Designing a minibinder against a phage ABA sandwich domain protein

The surface covered by this binder was mostly loops and strands, with a little helix, and mixed aromatic and aliphatic side chains with charged ones, largely acidic. It belongs to a phage ABA sandwich domain-containing protein from Paenibacillaceae, and the sequence used may be one domain of that protein.

Target sequence: MYLGEKDAKKLISLGFKRTYYVDEIAPFDIYKLNDDEWCVGGRIIPDEILLSPEEVYKNGLWLPNIYDLMLWLERNEFKYILSHNYEGLLYRIEVFDEDKNILVKAKGGTVENVLFKAISKLLEMKI

Starting binder, 86 residues: SRREEFEFNLGRLADAIYGMFLYMKEKGIRISDEKLTRMLESEYQYFLRFMGFDNASPEESASFDAYFRRVEAALIEAYRAIMRSR

The binder's first helix initially lay against the target's M1, P27, F28, W38, I45 and Y67. Its second helix met the target loop from E24 to F28, as well as R43. All structures and effects on binding described here came from calculation, and none was measured. Each trial added mutations to the parent, the best design up to that point.

The first trial changed N to Y at position 9 and K to R at position 27, and computed binding went down. Y9 rested against the target's F28, which the asparagine had only grazed. R27 formed a salt bridge with the target's D36 and a hydrogen bond to the D35 backbone, where the lysine had held nothing steadily. However, the binder's M51 lost its contact with F28, so the tyrosine may have displaced existing packing.

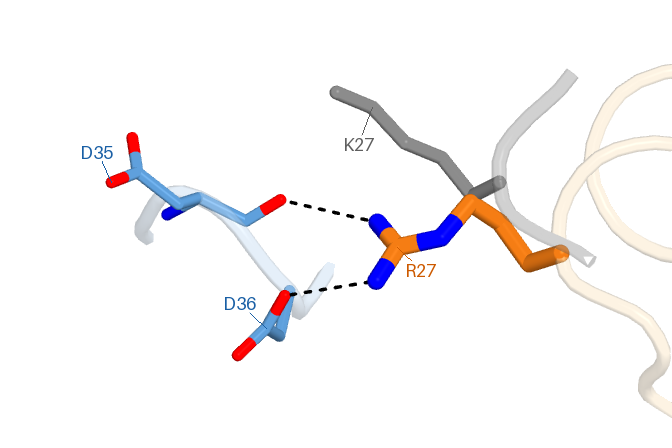
K to R at position 27 near the target's D35 and D36, with the old side chain gray, the new one orange and target residues blue. In every panel, a dashed line is a polar contact in that particular model; some don't hold up in repeat predictions, and the text doesn't count them.

Trial 2, Y to N at position 23 with Y to W at position 46, scored below the parent. N23 traded packing on the target's W38 for a hydrogen bond to its Y2. W46 touched the target's I25, P27 and P53 but gave up the tyrosine's hydrogen bond to the I25 backbone. The binder's M20 also shifted from I45 to I44. Either mutation could have been responsible.

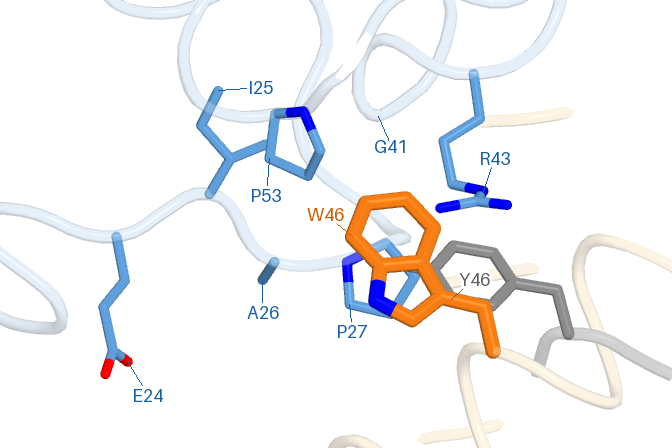
Y to W at position 46, with the target's E24 to P27, R43 and P53.

In trial 3, F to V at position 50 and M to I at position 51 were disfavored by the calculation. The phenylalanine had spread across the target's E24, A26 and P27, whereas valine reached only P27. I51 kept the methionine's contact with the target's F28 and added Y21 and P27, but this apparently did not replace a broad ring lying on the loop.

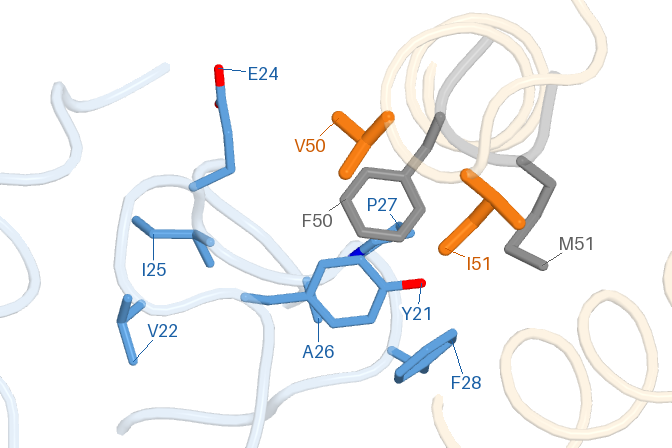
F to V at position 50 and M to I at position 51, with the target's Y21 and E24 to F28.

Trial 4 introduced A to W at position 16 and F to W at position 47, and predicted affinity decreased sharply. The original residues had sat against the target's F28 and P27, respectively. The variant could not be placed reliably on the target, so its contacts are unknown. Crowding is plausible, especially where tryptophan replaced a tiny alanine.

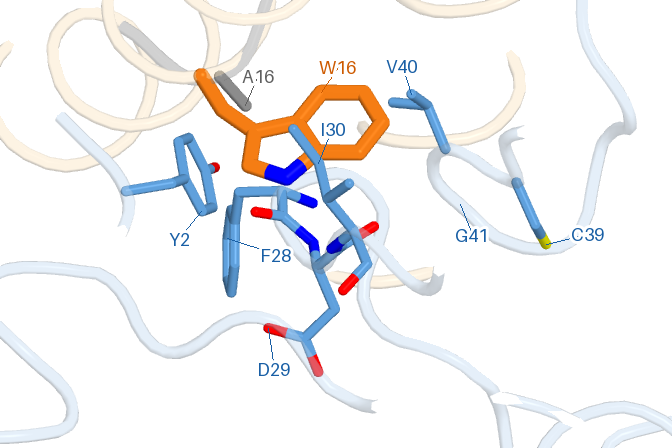
A to W at position 16, overlaid on the parent's pose, with the target's Y2, F28, I30 and V40.

With M to I at position 20 and Y to L at position 46, trial 5 was predicted to bind worse. I20 added the target's I30, W38 and V40 to the methionine's contact with I45. L46 touched only the target's G41, losing both the packing on P27 and the hydrogen bond to I25. Those losses may have outweighed the wider hydrophobic contact at position 20.

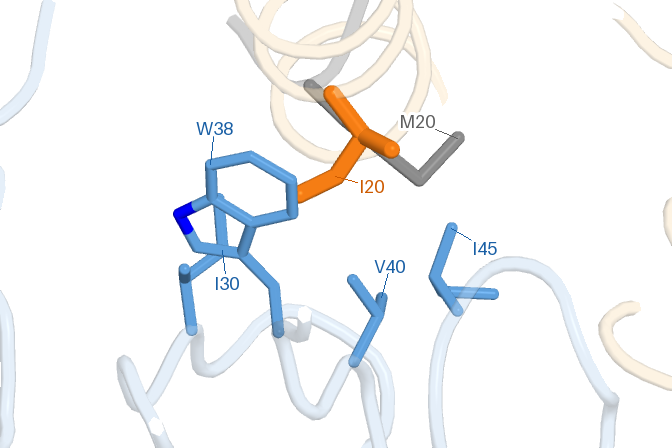
M to I at position 20, with the target's I30, W38, V40 and I45.

Trial 6 combined G to M at position 19 with Y to D at position 46, and computed binding went up. Glycine had hardly reached the target's W38, but methionine nestled among M1, Y2, I30 and W38, probably filling vacant hydrophobic space. D46 gave up the tyrosine's contacts and formed a salt bridge with the target's R43, taking over from the binder's E43. Their separate contributions were unresolved, and both mutations entered the parent.

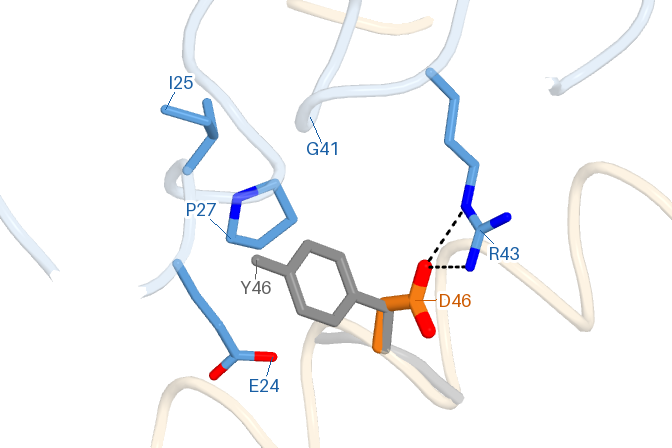
Y to D at position 46, with the target's I25, P27, G41 and R43.

In trial 7, K to R at position 27 and E to Y at position 43 were strongly favored by the calculation. The glutamate, now without its salt bridge, had been only brushing the target. Y43 lay against the target's V40 and R43 and hydrogen bonded to the V40 backbone, while the binder's Y23 gained a hydrogen bond to the W38 backbone. R27 lost the lysine's bond to the target's D35 backbone and made only faint contact, so the tyrosine seems the likelier source of the gain. Both mutations were carried forward.

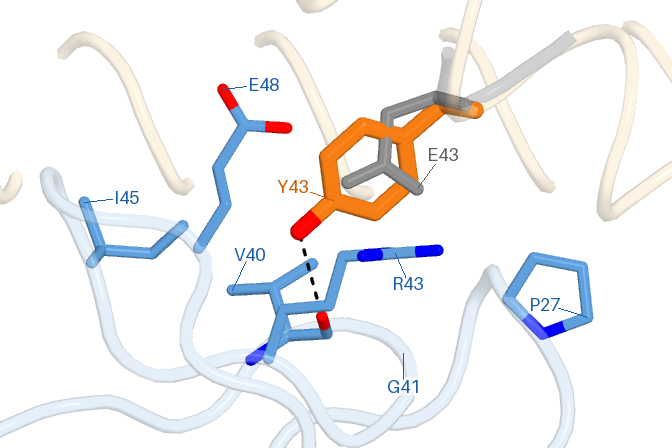
E to Y at position 43, with the target's P27, V40, R43 and I45.

Trial 8 paired Y to N at position 23 with M to H at position 39, and predicted affinity decreased. Y23 had covered the target's D36, E37, W38 and I45. Asparagine packed only on W38 and hydrogen bonded to the backbone of D36 instead. H39 retained the methionine's contact with the target's E48, touched I45 and bonded to the P46 backbone. Burying polar groups costs them their water, which new hydrogen bonds do not always repay.

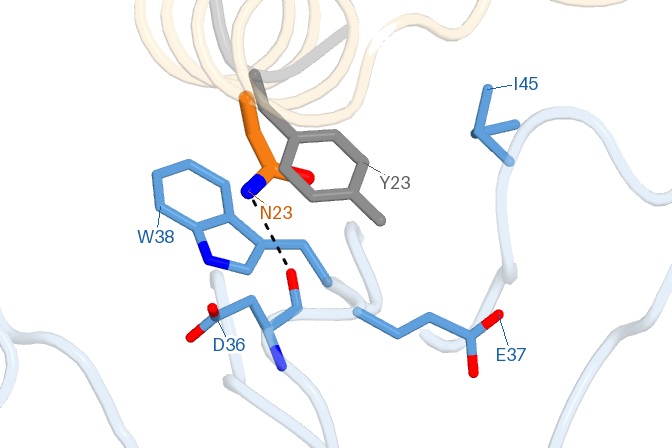
Y to N at position 23, with the target's D36, E37, W38 and I45.

D to E at position 15 and E to G at position 59, in trial 9, left computed binding about the same. The longer E15 preserved the hydrogen bond to the target's M1 backbone and also touched Y2. Position 59, on the third helix, had no lasting target contact in either form. The parent was kept.

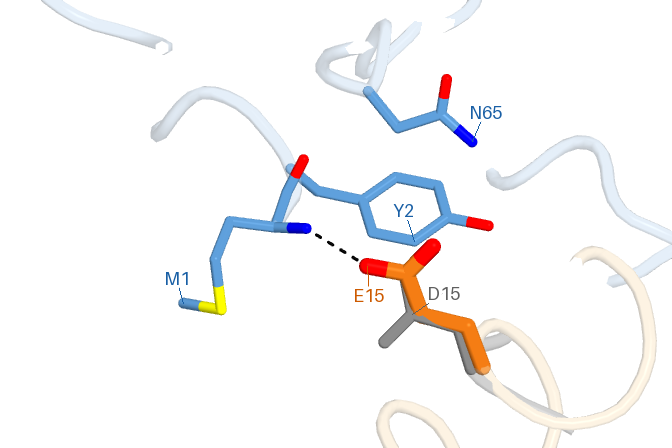
D to E at position 15, with the target's M1, Y2 and N65.

Trial 10 put D to E at position 15 together with Y to N at position 23, and scored level with the parent, which was again retained. E15 behaved as before. N23 kept only the packing on the target's W38, but the binder's R27 reached E37 and the I45 backbone, perhaps compensating. The tyrosine was therefore replaceable in this setting, which casts suspicion on H39 in trial 8.

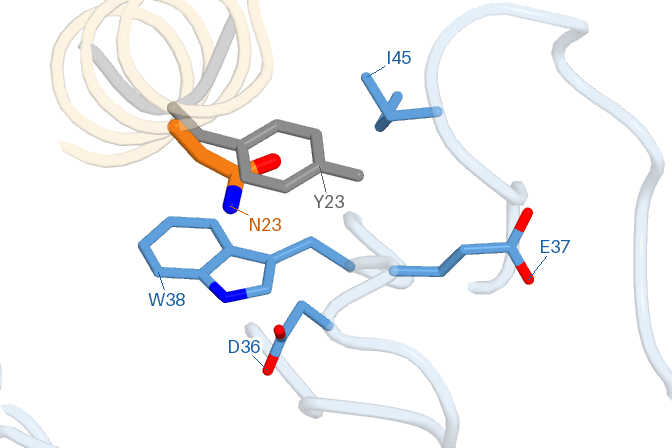
Y to N at position 23, beside the target's D36 to W38 and I45.

Trial 11, Y to L at position 23 with D to W at position 46, was predicted to bind worse. Leucine still touched the target's W38 and I45, but lost D36, E37 and the backbone hydrogen bond. W46 exchanged the salt bridge with the target's R43 for packing on G41, R43 and L50, and the binder's M19 came away from W38. Bulk seemed a poor substitute for complementary charge, although both mutations removed a polar interaction.

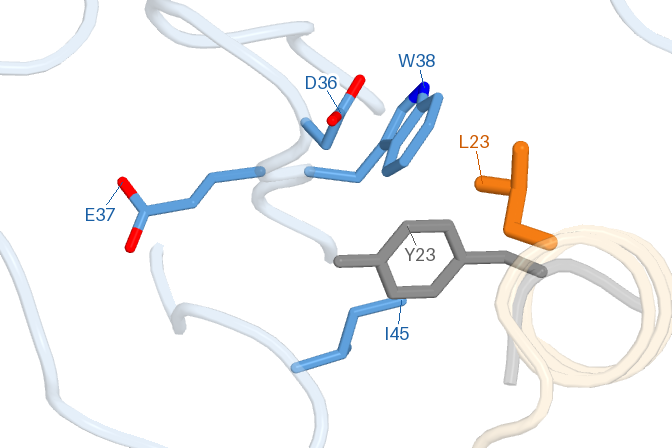
Y to L at position 23, with the target's D36, E37, W38 and I45.

Computed binding went down in trial 12, which changed M to I at position 19 and I to R at position 29. The shorter, branched I19 kept the target's Y2 and I30 but missed W38, and the binder's Y23 lost its hydrogen bond to that residue. R29 preserved the isoleucine's contact with the target's P46 and added a salt bridge to D47. That bridge evidently did not make up for the other changes.

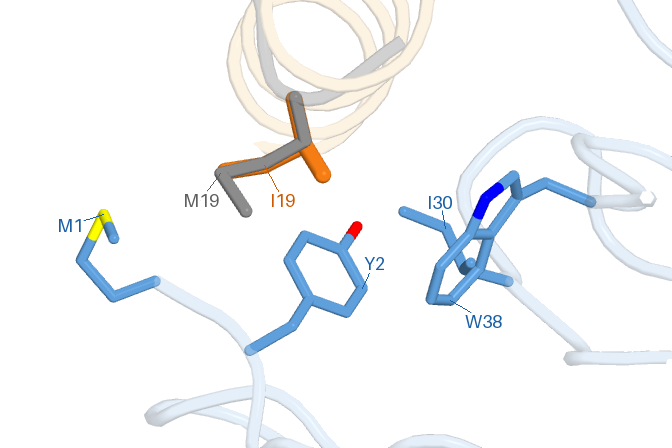
M to I at position 19, with the target's M1, Y2, I30 and W38.

Trial 13 changed Y to F at position 23 and Y to V at position 43, and scored far below the parent. Both backbone hydrogen bonds made by the tyrosines disappeared. F23 shifted to lie on the target's I30, W38 and L63, while V43 lost V40 and scarcely reached R43. Since position 23 had tolerated asparagine in trial 10, the small valine may account for much of the drop.

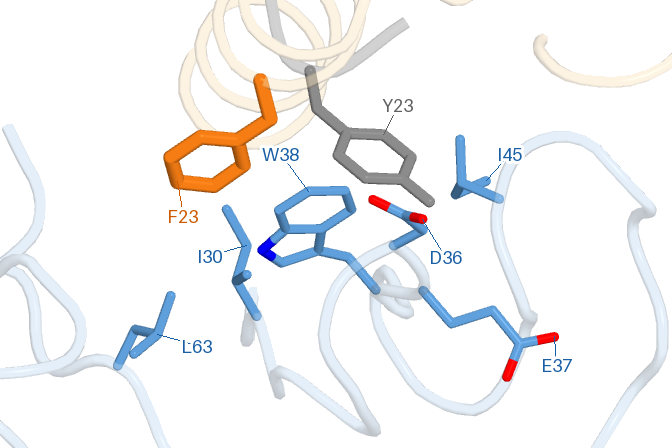
Y to F at position 23, with the target's I30, D36 to W38, I45 and L63.

In trial 14, L to E at position 13 and D to S at position 15 were heavily disfavored by the calculation. L13 had rested on the target's P27, and D15 had bonded to the M1 backbone. No dependable model of the complex emerged. A charge against the nonpolar proline could be costly, and serine may be too short to reach M1, but both explanations are conjecture.

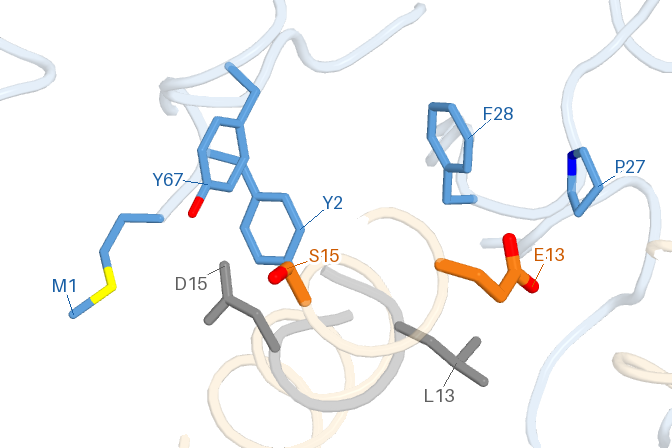
L to E at position 13 and D to S at position 15, with the target's M1, Y2, P27 and F28.

Trial 15 tested Y to K at position 23 and F to Y at position 50, and predicted affinity decreased. K23 kept only the packing on the target's W38 and formed no salt bridge with the nearby acids. Y50 covered the target's E24, A26, P27 and F28 just as phenylalanine had. The contacts point toward position 23, though they leave unexplained why asparagine got by with similar packing in trial 10.

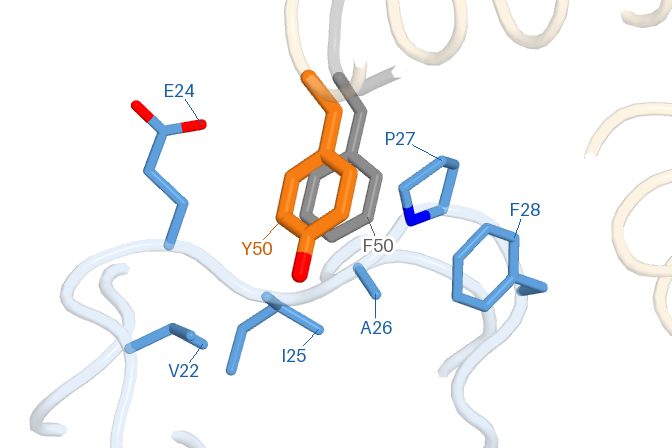
F to Y at position 50, with the target's V22 and E24 to F28.

With I to V at position 29 and Y to H at position 43, trial 16 was predicted to bind about as well as the parent, and was not adopted. Valine still touched the target's P46. Histidine maintained the packing on the target's V40 and R43, and hydrogen bonded to E48 in place of the V40 backbone. Another polar ring could apparently do the tyrosine's job.

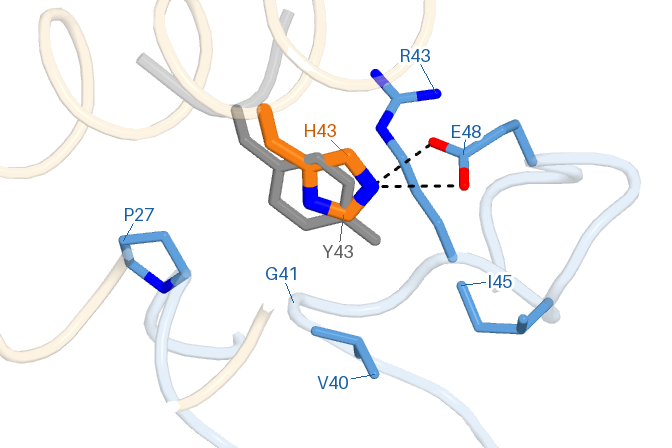
Y to H at position 43, with the target's V40, R43, I45 and E48.

Trial 17, F to L at position 8 and R to I at position 27, made little difference to computed binding, and the parent stayed. L8 rested on the target's Y67 as phenylalanine had. I27 lost the arginine's faint contact with the target's D35 and D36, and the binder's D15 lost its bond to M1. This supports the inference that R27 contributed little in trial 7.

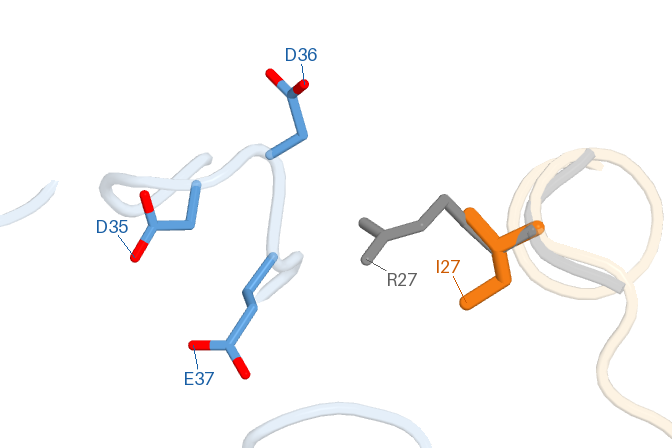
R to I at position 27, with the target's D35, D36 and E37.

The best design was the one from trial 7, which scored far above the start and had a confidently predicted interface. It carried G to M at position 19, K to R at position 27, E to Y at position 43 and Y to D at position 46.

Final binder: SRREEFEFNLGRLADAIYMMFLYMKERGIRISDEKLTRMLESYYQDFLRFMGFDNASPEESASFDAYFRRVEAALIEAYRAIMRSR

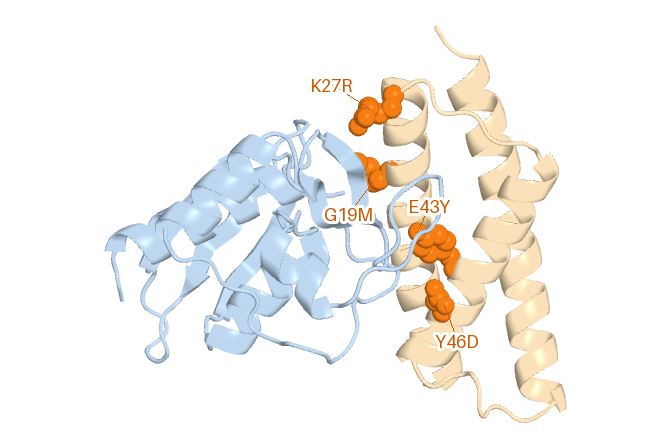
The final complex, with the target pale blue, the binder pale orange and side chains that differ from the start as orange spheres.

Mutations always came in pairs, so preferences at single positions remain inferences. The predictions favored a long, flexible hydrophobic residue at binder position 19, reaching the target's Y2, I30 and W38. They also favored a polar ring at position 43, against the target's V40 and R43, and aspartate at position 46 to pair with that arginine. Tyrosine at position 23 was a sound default beside the target's W38, though not indispensable. Around the target's P27 and F28, the calculation preferred leucine at binder position 13, small alanine at 16 and phenylalanine at 50.

Binder positions 8, 27 and 29 tolerated some substitution, and position 15 accepted either acid. The changes to avoid were those in the most disfavored pairs: tryptophans at 16 and 47, glutamate at 13 with serine at 15, and valine at 43 with phenylalanine at 23. Extra contacts alone did not raise predicted affinity when existing packing or polar interactions were lost in exchange.